Biochemist: What is the target, and where does the binder sit?

Structural biologist: It is OBody AM3L15, from Pyrobaculum aerophilum. A nanobody covers several strands and adjoining loops, a mix of hydrophobic and charged surface. Every structure and binding outcome here is computed, not measured.

Biochemist: I number each chain sequentially, without an antibody scheme.

The target is VSPKKTHWTAEITPNLHGSEVVVAGWVAHLGDYGRVKIVKVSDREGGAAVPVYLERGKTPDHLFKVFAELSREDVVVIKGIVEAGWPVALDTGVEIFPSEIWILNKAKPLPID

The starting nanobody is QVQLQESGGGLVQAGGSLRLSCTTSGLISDILFVSWFRQAPGEEREFVGAIFTENGITDYADSVKGRFTISRDNAKNTFYLQMNSLKTEDTAVYYCAARVSARSINARAAVYWGQGTQVTVSS

The predicted pose of the binder on its target:
Amino acid sequence: VSPKKTHWTAEITPNLHGSEVVVAGWVAHLGDYGRVKIVKVSDREGGAAVPVYLERGKTPDHLFKVFAELSREDVVVIKGIVEAGWPVALDTGVEIFPSEIWILNKAKPLPID
Amino acid sequence: QVQLQESGGGLVQAGGSLRLSCTTSGLISDILFVSWFRQAPGEEREFVGAIFTENGITDYADSVKGRFTISRDNAKNTFYLQMNSLKTEDTAVYYCAARVSARSINARAAVYWGQGTQVTVSS
Repeated sequence: VSPKKTHWTAEITPNLHGSEVVVAGWVAHLGDYGRVKIVKVSDREGGAAVPVYLERGKTPDHLFKVFAELSREDVVVIKGIVEAGWPVALDTGVEIFPSEIWILNKAKPLPID
Repeated sequence: QVQLQESGGGLVQAGGSLRLSCTTSGLISDILFVSWFRQAPGEEREFVGAIFTENGITDYADSVKGRFTISRDNAKNTFYLQMNSLKTEDTAVYYCAARVSARSINARAAVYWGQGTQVTVSS
């Protein structure tokens, strides 16, 4: 079963560098750049999304299979370590290096009219 | 172990164009992506865009989409930021930065920054 949330996404700030956190929310952005994959997770409308950074050779290999199943607006729980001091390509001063990614709910495709 | 040097900044009239260069040297084969940032006086550093080296995919901040283009010349180990339709609000010091894959399992990802190049857009 997925781990219990420890922080709102707004609470993921540089002062948490090195801390293990669990965030829950929906996938606001997915980027597949090859050896690098980026998922942004948001838990409130209009709030900043937290980047989750996957890197081949550092991120547990099984999480890349989970990434491949993700779609925008899926509901997820992510556990990982906060890293500060380098903005991820998409603009924050923090990122999460994940150890667990859980898909709680799959978003439905947009209706075709 | 990666060095970056920006060049190409200067004064340009609004509506004009300018191309910045970011020349890389050292252990450059491990670069995962190169990002451009900018910082205006009194402001926080702002992401502009990035290019990922494995597949050449780019991504941009909304404020510059459609006006700025990032590209790479592998023969020259150089990354470019082509800036078109410049506005006075684009005035800033522009930095390139590289995220480098760590070779050691215990090493943190290394990030290297250039020293910046000034872009001034006059009305």

Binder Phe33 touches target Tyr53, and binder Glu54 touches target Gly34 and hydrogen-bonds to the Arg35 backbone. What happens with histidine in place of Phe33 and lysine in place of Glu54?

Structural biologist: Predicted binding decreases. The histidine hydrogen-bonds to target Tyr53, but the lysine loses the backbone bond. Positive charge near Arg35 may hurt, though this variant cannot separate the substitutions.

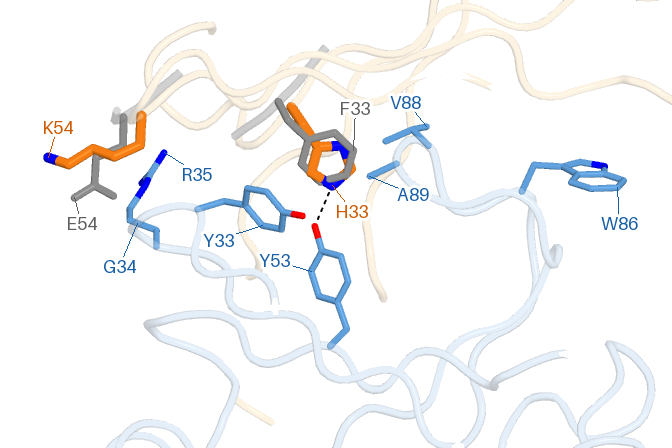
Histidine in place of Phe33 and lysine in place of Glu54 near target Tyr53 and Arg35, with old side chains gray, new ones orange and target residues blue. In every panel, a dashed line is a polar contact in that particular model; some don't hold up in repeat predictions, and the text doesn't count them.

Biochemist: Binder Asp59 hydrogen-bonds to target Tyr33. Does serine in place of Asp59 raise, lower or preserve binding?

Structural biologist: It roughly preserves it in the prediction. Serine only grazes target Leu90, so that bond seems dispensable. The parent sequence, our best so far, stays.

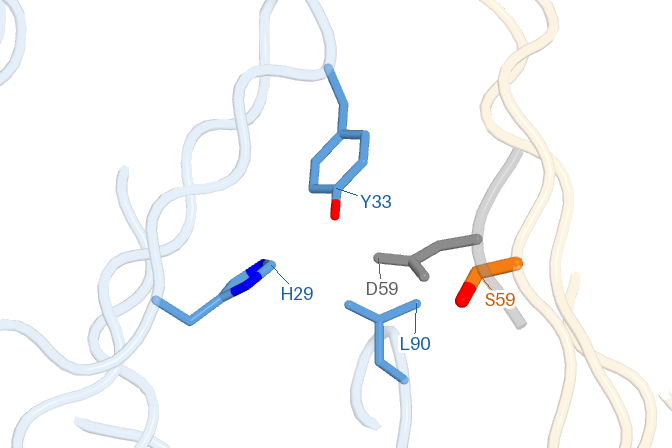
Serine in place of Asp59, near target Tyr33 and Leu90.

Biochemist: Binder Gly56 and Ile105 make no lasting target contact. With aspartate in place of Gly56 and methionine in place of Ile105, does the hold differ?

Structural biologist: Yes, it is predicted to hold better, and both substitutions join the parent sequence. Methionine brushes target Lys58, aspartate finds no stable partner, and binder Arg108 reaches target His17. These contacts hardly explain the gain, and neither substitution can be singled out.

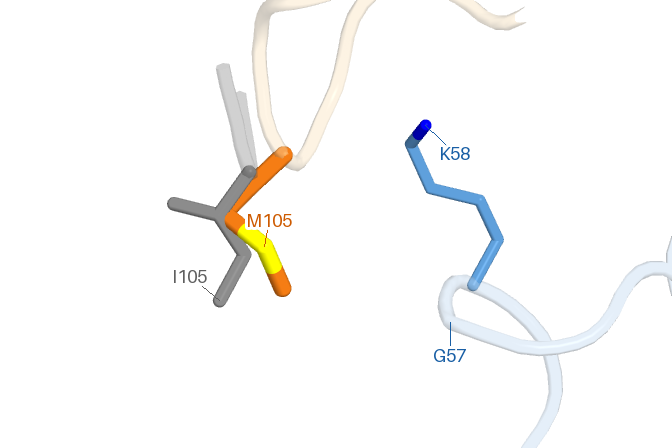
Methionine in place of Ile105, near target Gly57 and Lys58.

Biochemist: Binder Ala109, in CDR3, has no consistent contact either. Does proline in place of Ala109 make a stronger partner?

Structural biologist: No, a weaker one, as modelled. Proline meets target Lys58 and Phe97, while binder Arg108 leaves target His17. The cause is unclear.

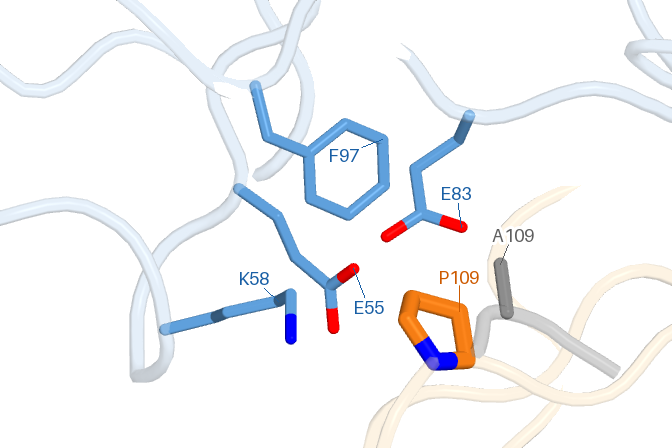
Proline in place of Ala109, near target Lys58 and Phe97.

Biochemist: Binder Ser101 hydrogen-bonds to target Glu55. What does tyrosine in place of Ser101 do?

Structural biologist: Predicted binding decreases sharply. The bond disappears, and the ring only skims target Arg35, Glu55 and Arg56. It is probably too bulky to position its hydroxyl as serine does.

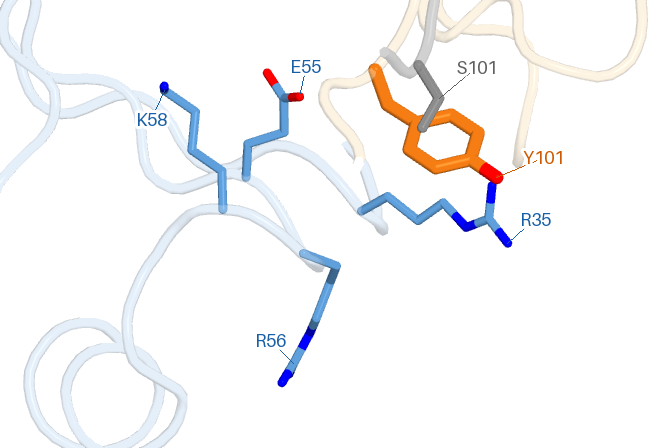
Tyrosine in place of Ser101, near target Arg35, Glu55 and Arg56.

Biochemist: Binder Leu32, in CDR1, rests against target Val36 and Glu55. Which way does asparagine in place of Leu32 move binding?

Structural biologist: It lowers predicted binding. Asparagine still touches Val36 and hydrogen-bonds to target Arg35 and Glu55, but that apparently cannot replace leucine's hydrophobic fit.

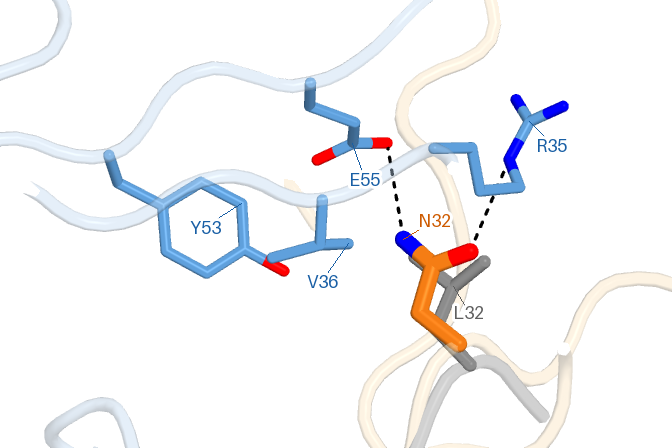
Asparagine in place of Leu32, near target Arg35, Val36 and Glu55.

Biochemist: Against the same Val36 and Glu55, does tyrosine in place of Leu32 change the hold?

Structural biologist: Yes, the modelled hold is far weaker. Tyrosine keeps both contacts and hydrogen-bonds to Glu55, but binder Phe52 loses target Val36, and binder Trp113 loses target Trp86. The larger ring may disturb neighbouring packing.

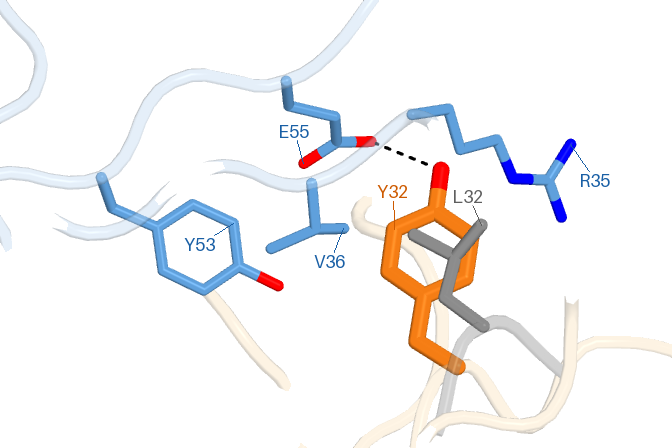
Tyrosine in place of Leu32, near target Arg35, Val36 and Glu55.

Biochemist: Binder Phe33 now touches target Tyr53 and Val88, and binder Val111 touches target Trp86. Do leucine in place of Phe33 and proline in place of Val111 give a stronger partner?

Structural biologist: No, the prediction is a weaker one. Proline contacts target Gly85, Trp86 and Pro87, but leucine scarcely reaches Tyr53. Lost aromatic packing could be responsible, as could proline's constraint on the backbone.

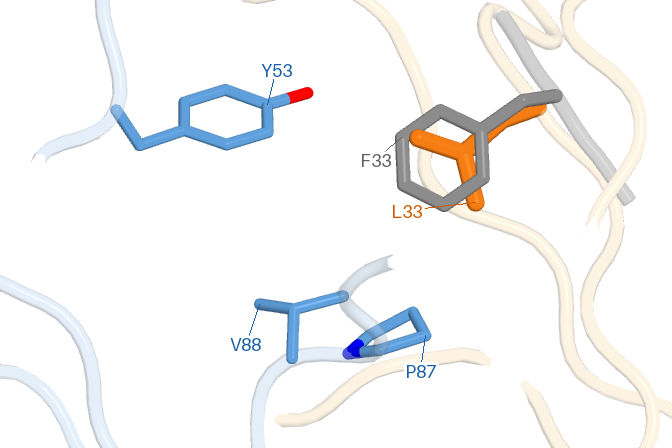
Leucine in place of Phe33, near target Tyr53, Pro87 and Val88.

Biochemist: Binder Ile57 lies against target Tyr33, and binder Ser104 grazes target Lys58. What follows from leucine in place of Ile57 and valine in place of Ser104?

Structural biologist: Predicted binding stays put. Each substitution reproduces the old contact, suggesting some tolerance at both positions. Neither is kept.

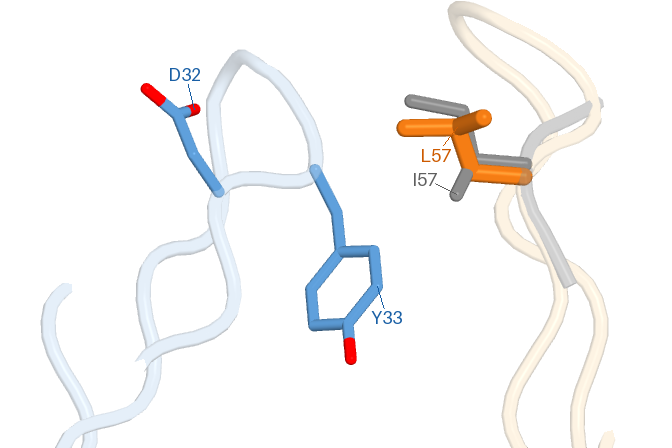
Leucine in place of Ile57, near target Asp32 and Tyr33.

Biochemist: Binder Arg99 lies along target Tyr53 and forms a salt bridge with Glu95. Does glycine in place of Arg99 raise, lower or preserve binding?

Structural biologist: It lowers it, computationally. Glycine has no side chain and barely reaches target Trp86. New contacts with target Pro87 elsewhere apparently fail to offset the lost packing and charge pairing.

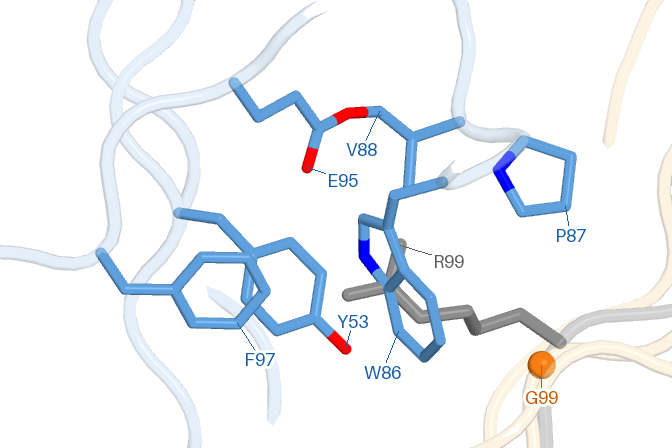
Glycine in place of Arg99, near target Tyr53, Trp86 and Glu95.

Biochemist: Binder Ser35 brushes target Val88, and binder Arg108 touches target His17. With glycine in place of Ser35 and leucine in place of Arg108, is the hold different?

Structural biologist: Yes, it is expected to loosen. Glycine has no lasting contact, and leucine sits against target Glu83, an acid probably better suited to arginine. Either substitution could be responsible.

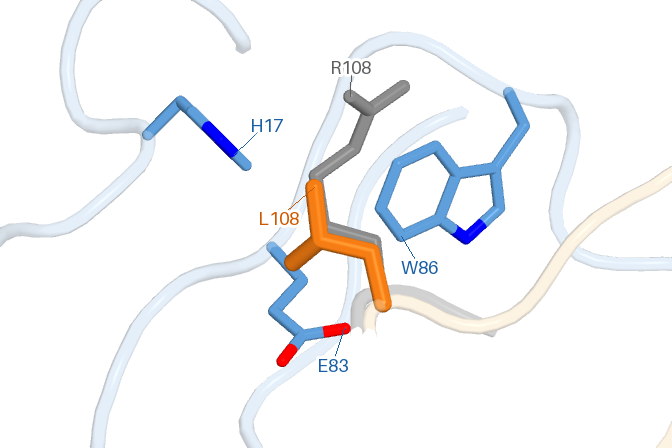
Leucine in place of Arg108, near target His17 and Glu83.

Biochemist: Back to binder Leu32, against target Val36 and Glu55. Does arginine in place of Leu32 make a stronger partner?

Structural biologist: No, a far weaker one in the model. Arginine forms a salt bridge with Glu55 but abandons Val36 and approaches target Arg35. Repulsion probably compounds the loss of leucine's fit.

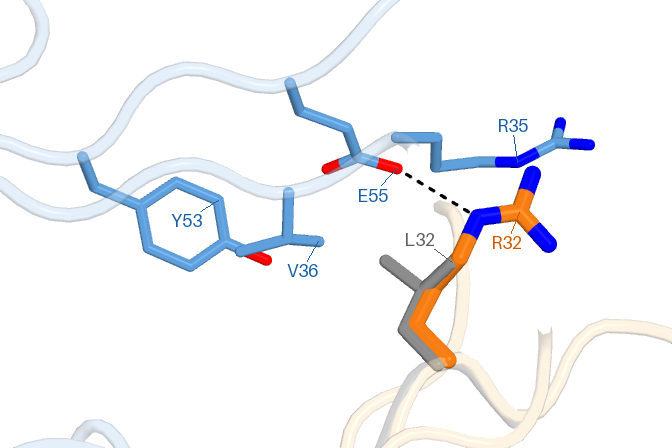
Arginine in place of Leu32, near target Arg35, Val36 and Glu55.

Biochemist: Binder Phe52, in CDR2, lies against target Tyr33 and Val36. What happens with glutamate in place of Phe52?

Structural biologist: Predicted binding decreases steeply, and the complex is too uncertain to assign contacts. Burying a charge on this hydrophobic patch would plausibly be costly.

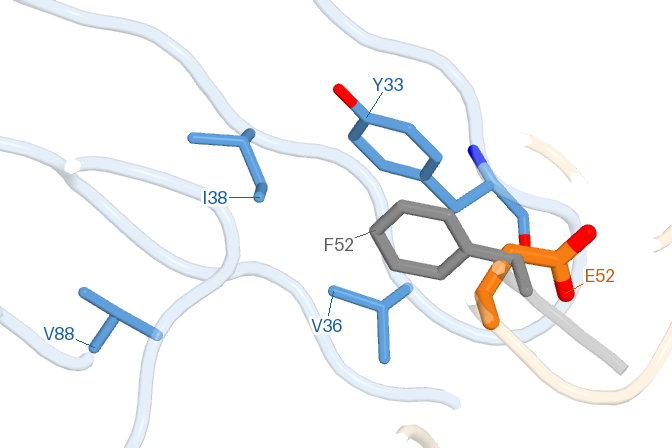
Glutamate in place of Phe52, near target Tyr33 and Val36.

Biochemist: Binder Glu54 touches target Gly34 and bonds to the Arg35 backbone. Which way does lysine in place of Glu54 move binding on its own?

Structural biologist: It lowers predicted binding greatly, leaving no reliable binding geometry. Repulsion from Arg35 is a reasonable inference, though it doesn't explain why the earlier pairing with histidine suffers less.

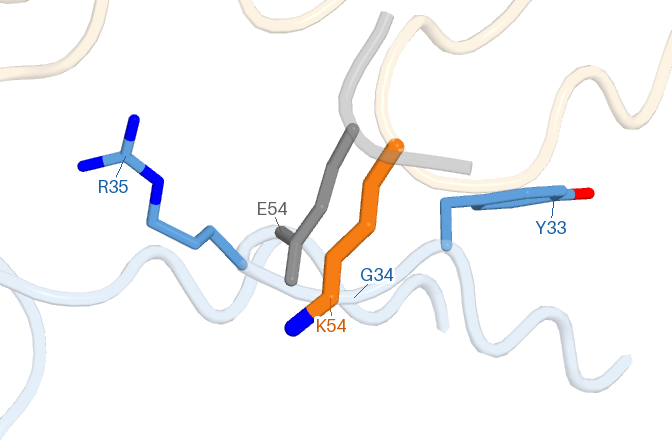
Lysine in place of Glu54, near target Gly34 and Arg35.

Biochemist: Starting from those same Gly34 and Arg35 contacts, does aspartate in place of Glu54 alter the hold?

Structural biologist: Yes, the computed hold improves, and this variant becomes the parent sequence. Aspartate keeps those contacts and adds a salt bridge with Arg35. Binder Ile31 also gains a backbone hydrogen bond to Arg35, and binder Asn55 bonds to the target Asp32 backbone. The shorter acid seems to seat the loops better.

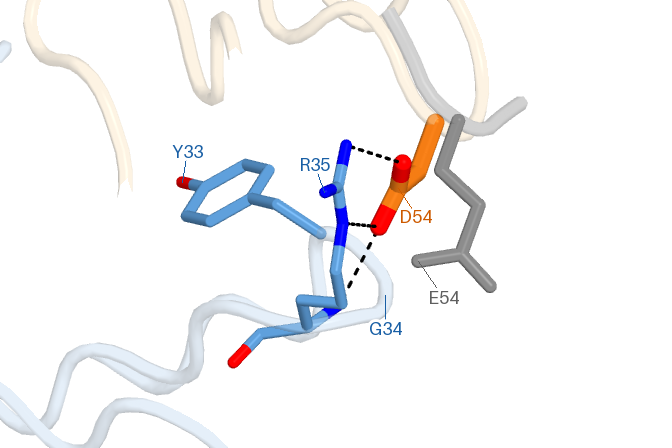
Aspartate in place of Glu54, near target Gly34 and Arg35.

Biochemist: Binder Ile57 touches target Tyr33, and binder Ala109 now skims target Glu55, Lys58 and Trp86. Do lysine in place of Ile57 and proline in place of Ala109 make a stronger partner?

Structural biologist: No, an equivalent one by prediction, so neither is kept. Lysine retains Tyr33, probably through its hydrocarbon stem, and bonds to the target Asp32 backbone. Proline makes no stable contact; its earlier cost may depend on context or be offset by lysine.

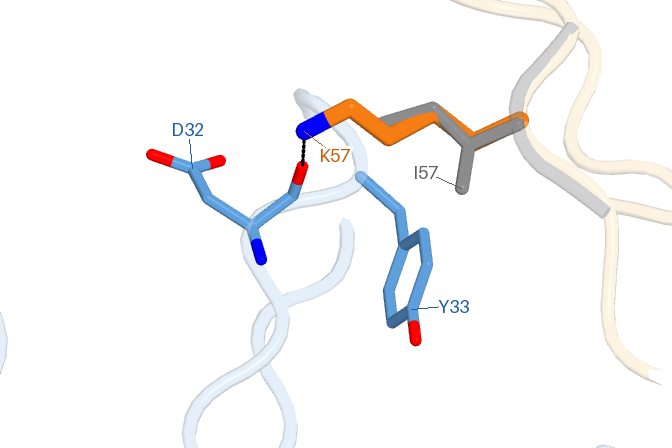
Lysine in place of Ile57, near target Asp32 and Tyr33.

Biochemist: Binder Leu32 now touches target Arg35, Val36 and Glu55. What does tyrosine in place of Leu32 do in this parent sequence?

Structural biologist: Predicted binding again decreases sharply. Tyrosine hydrogen-bonds to Glu55, but binder Ile31 loses its bond to Arg35, and binder Phe52 again leaves Val36, which suggests crowding.

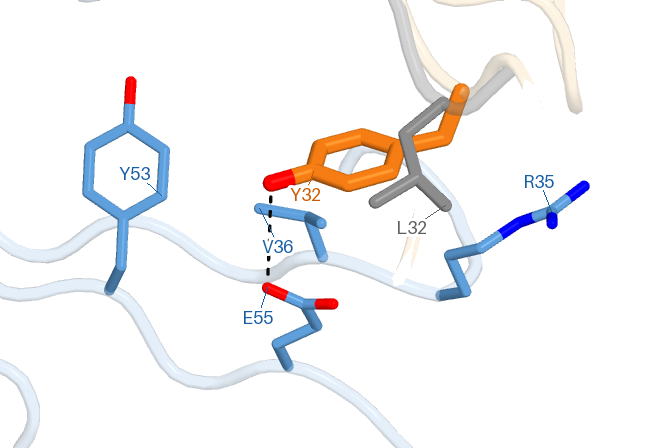
Tyrosine in place of Leu32, near target Arg35, Val36 and Glu55.

Biochemist: Which design comes out best?

Structural biologist: The one with aspartate in place of both Glu54 and Gly56, and methionine in place of Ile105. It is predicted to bind far better than the starting nanobody, with moderate confidence in its interface.

Its sequence is QVQLQESGGGLVQAGGSLRLSCTTSGLISDILFVSWFRQAPGEEREFVGAIFTDNDITDYADSVKGRFTISRDNAKNTFYLQMNSLKTEDTAVYYCAARVSARSMNARAAVYWGQGTQVTVSS

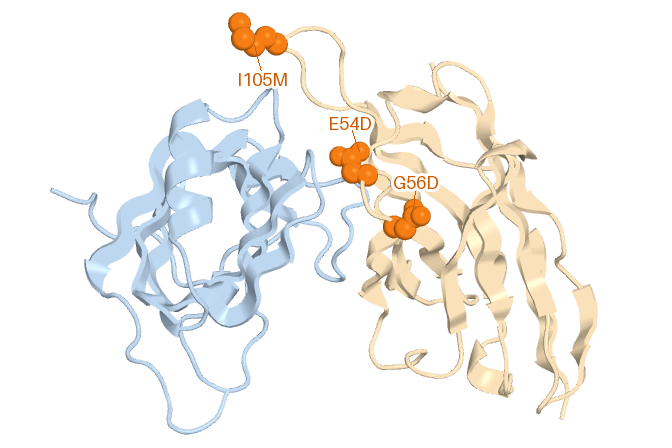
The final complex, with the target pale blue, the binder pale orange and side chains that differ from the start as orange spheres.

Biochemist: What does this target want from a binder?

Structural biologist: The predictions favor a short acid at binder position 54 facing target Arg35, with Leu32 and aromatic Phe52 sharing target Val36. They favor Arg99 pairing with target Glu95, a small polar residue at 101 and, less certainly, aromatic Phe33 against target Tyr53. Binder Val111 and framework residues Phe37 and Trp113 cover the target's Trp86–Pro87 loop, while binder positions 57, 59 and 104 appear tolerant.

They disfavor positive charge near target Arg35, an acid at binder position 52, and bulky rings at 32 or 101. At position 32, added hydrogen bonds or a salt bridge never make up for leucine's modelled fit.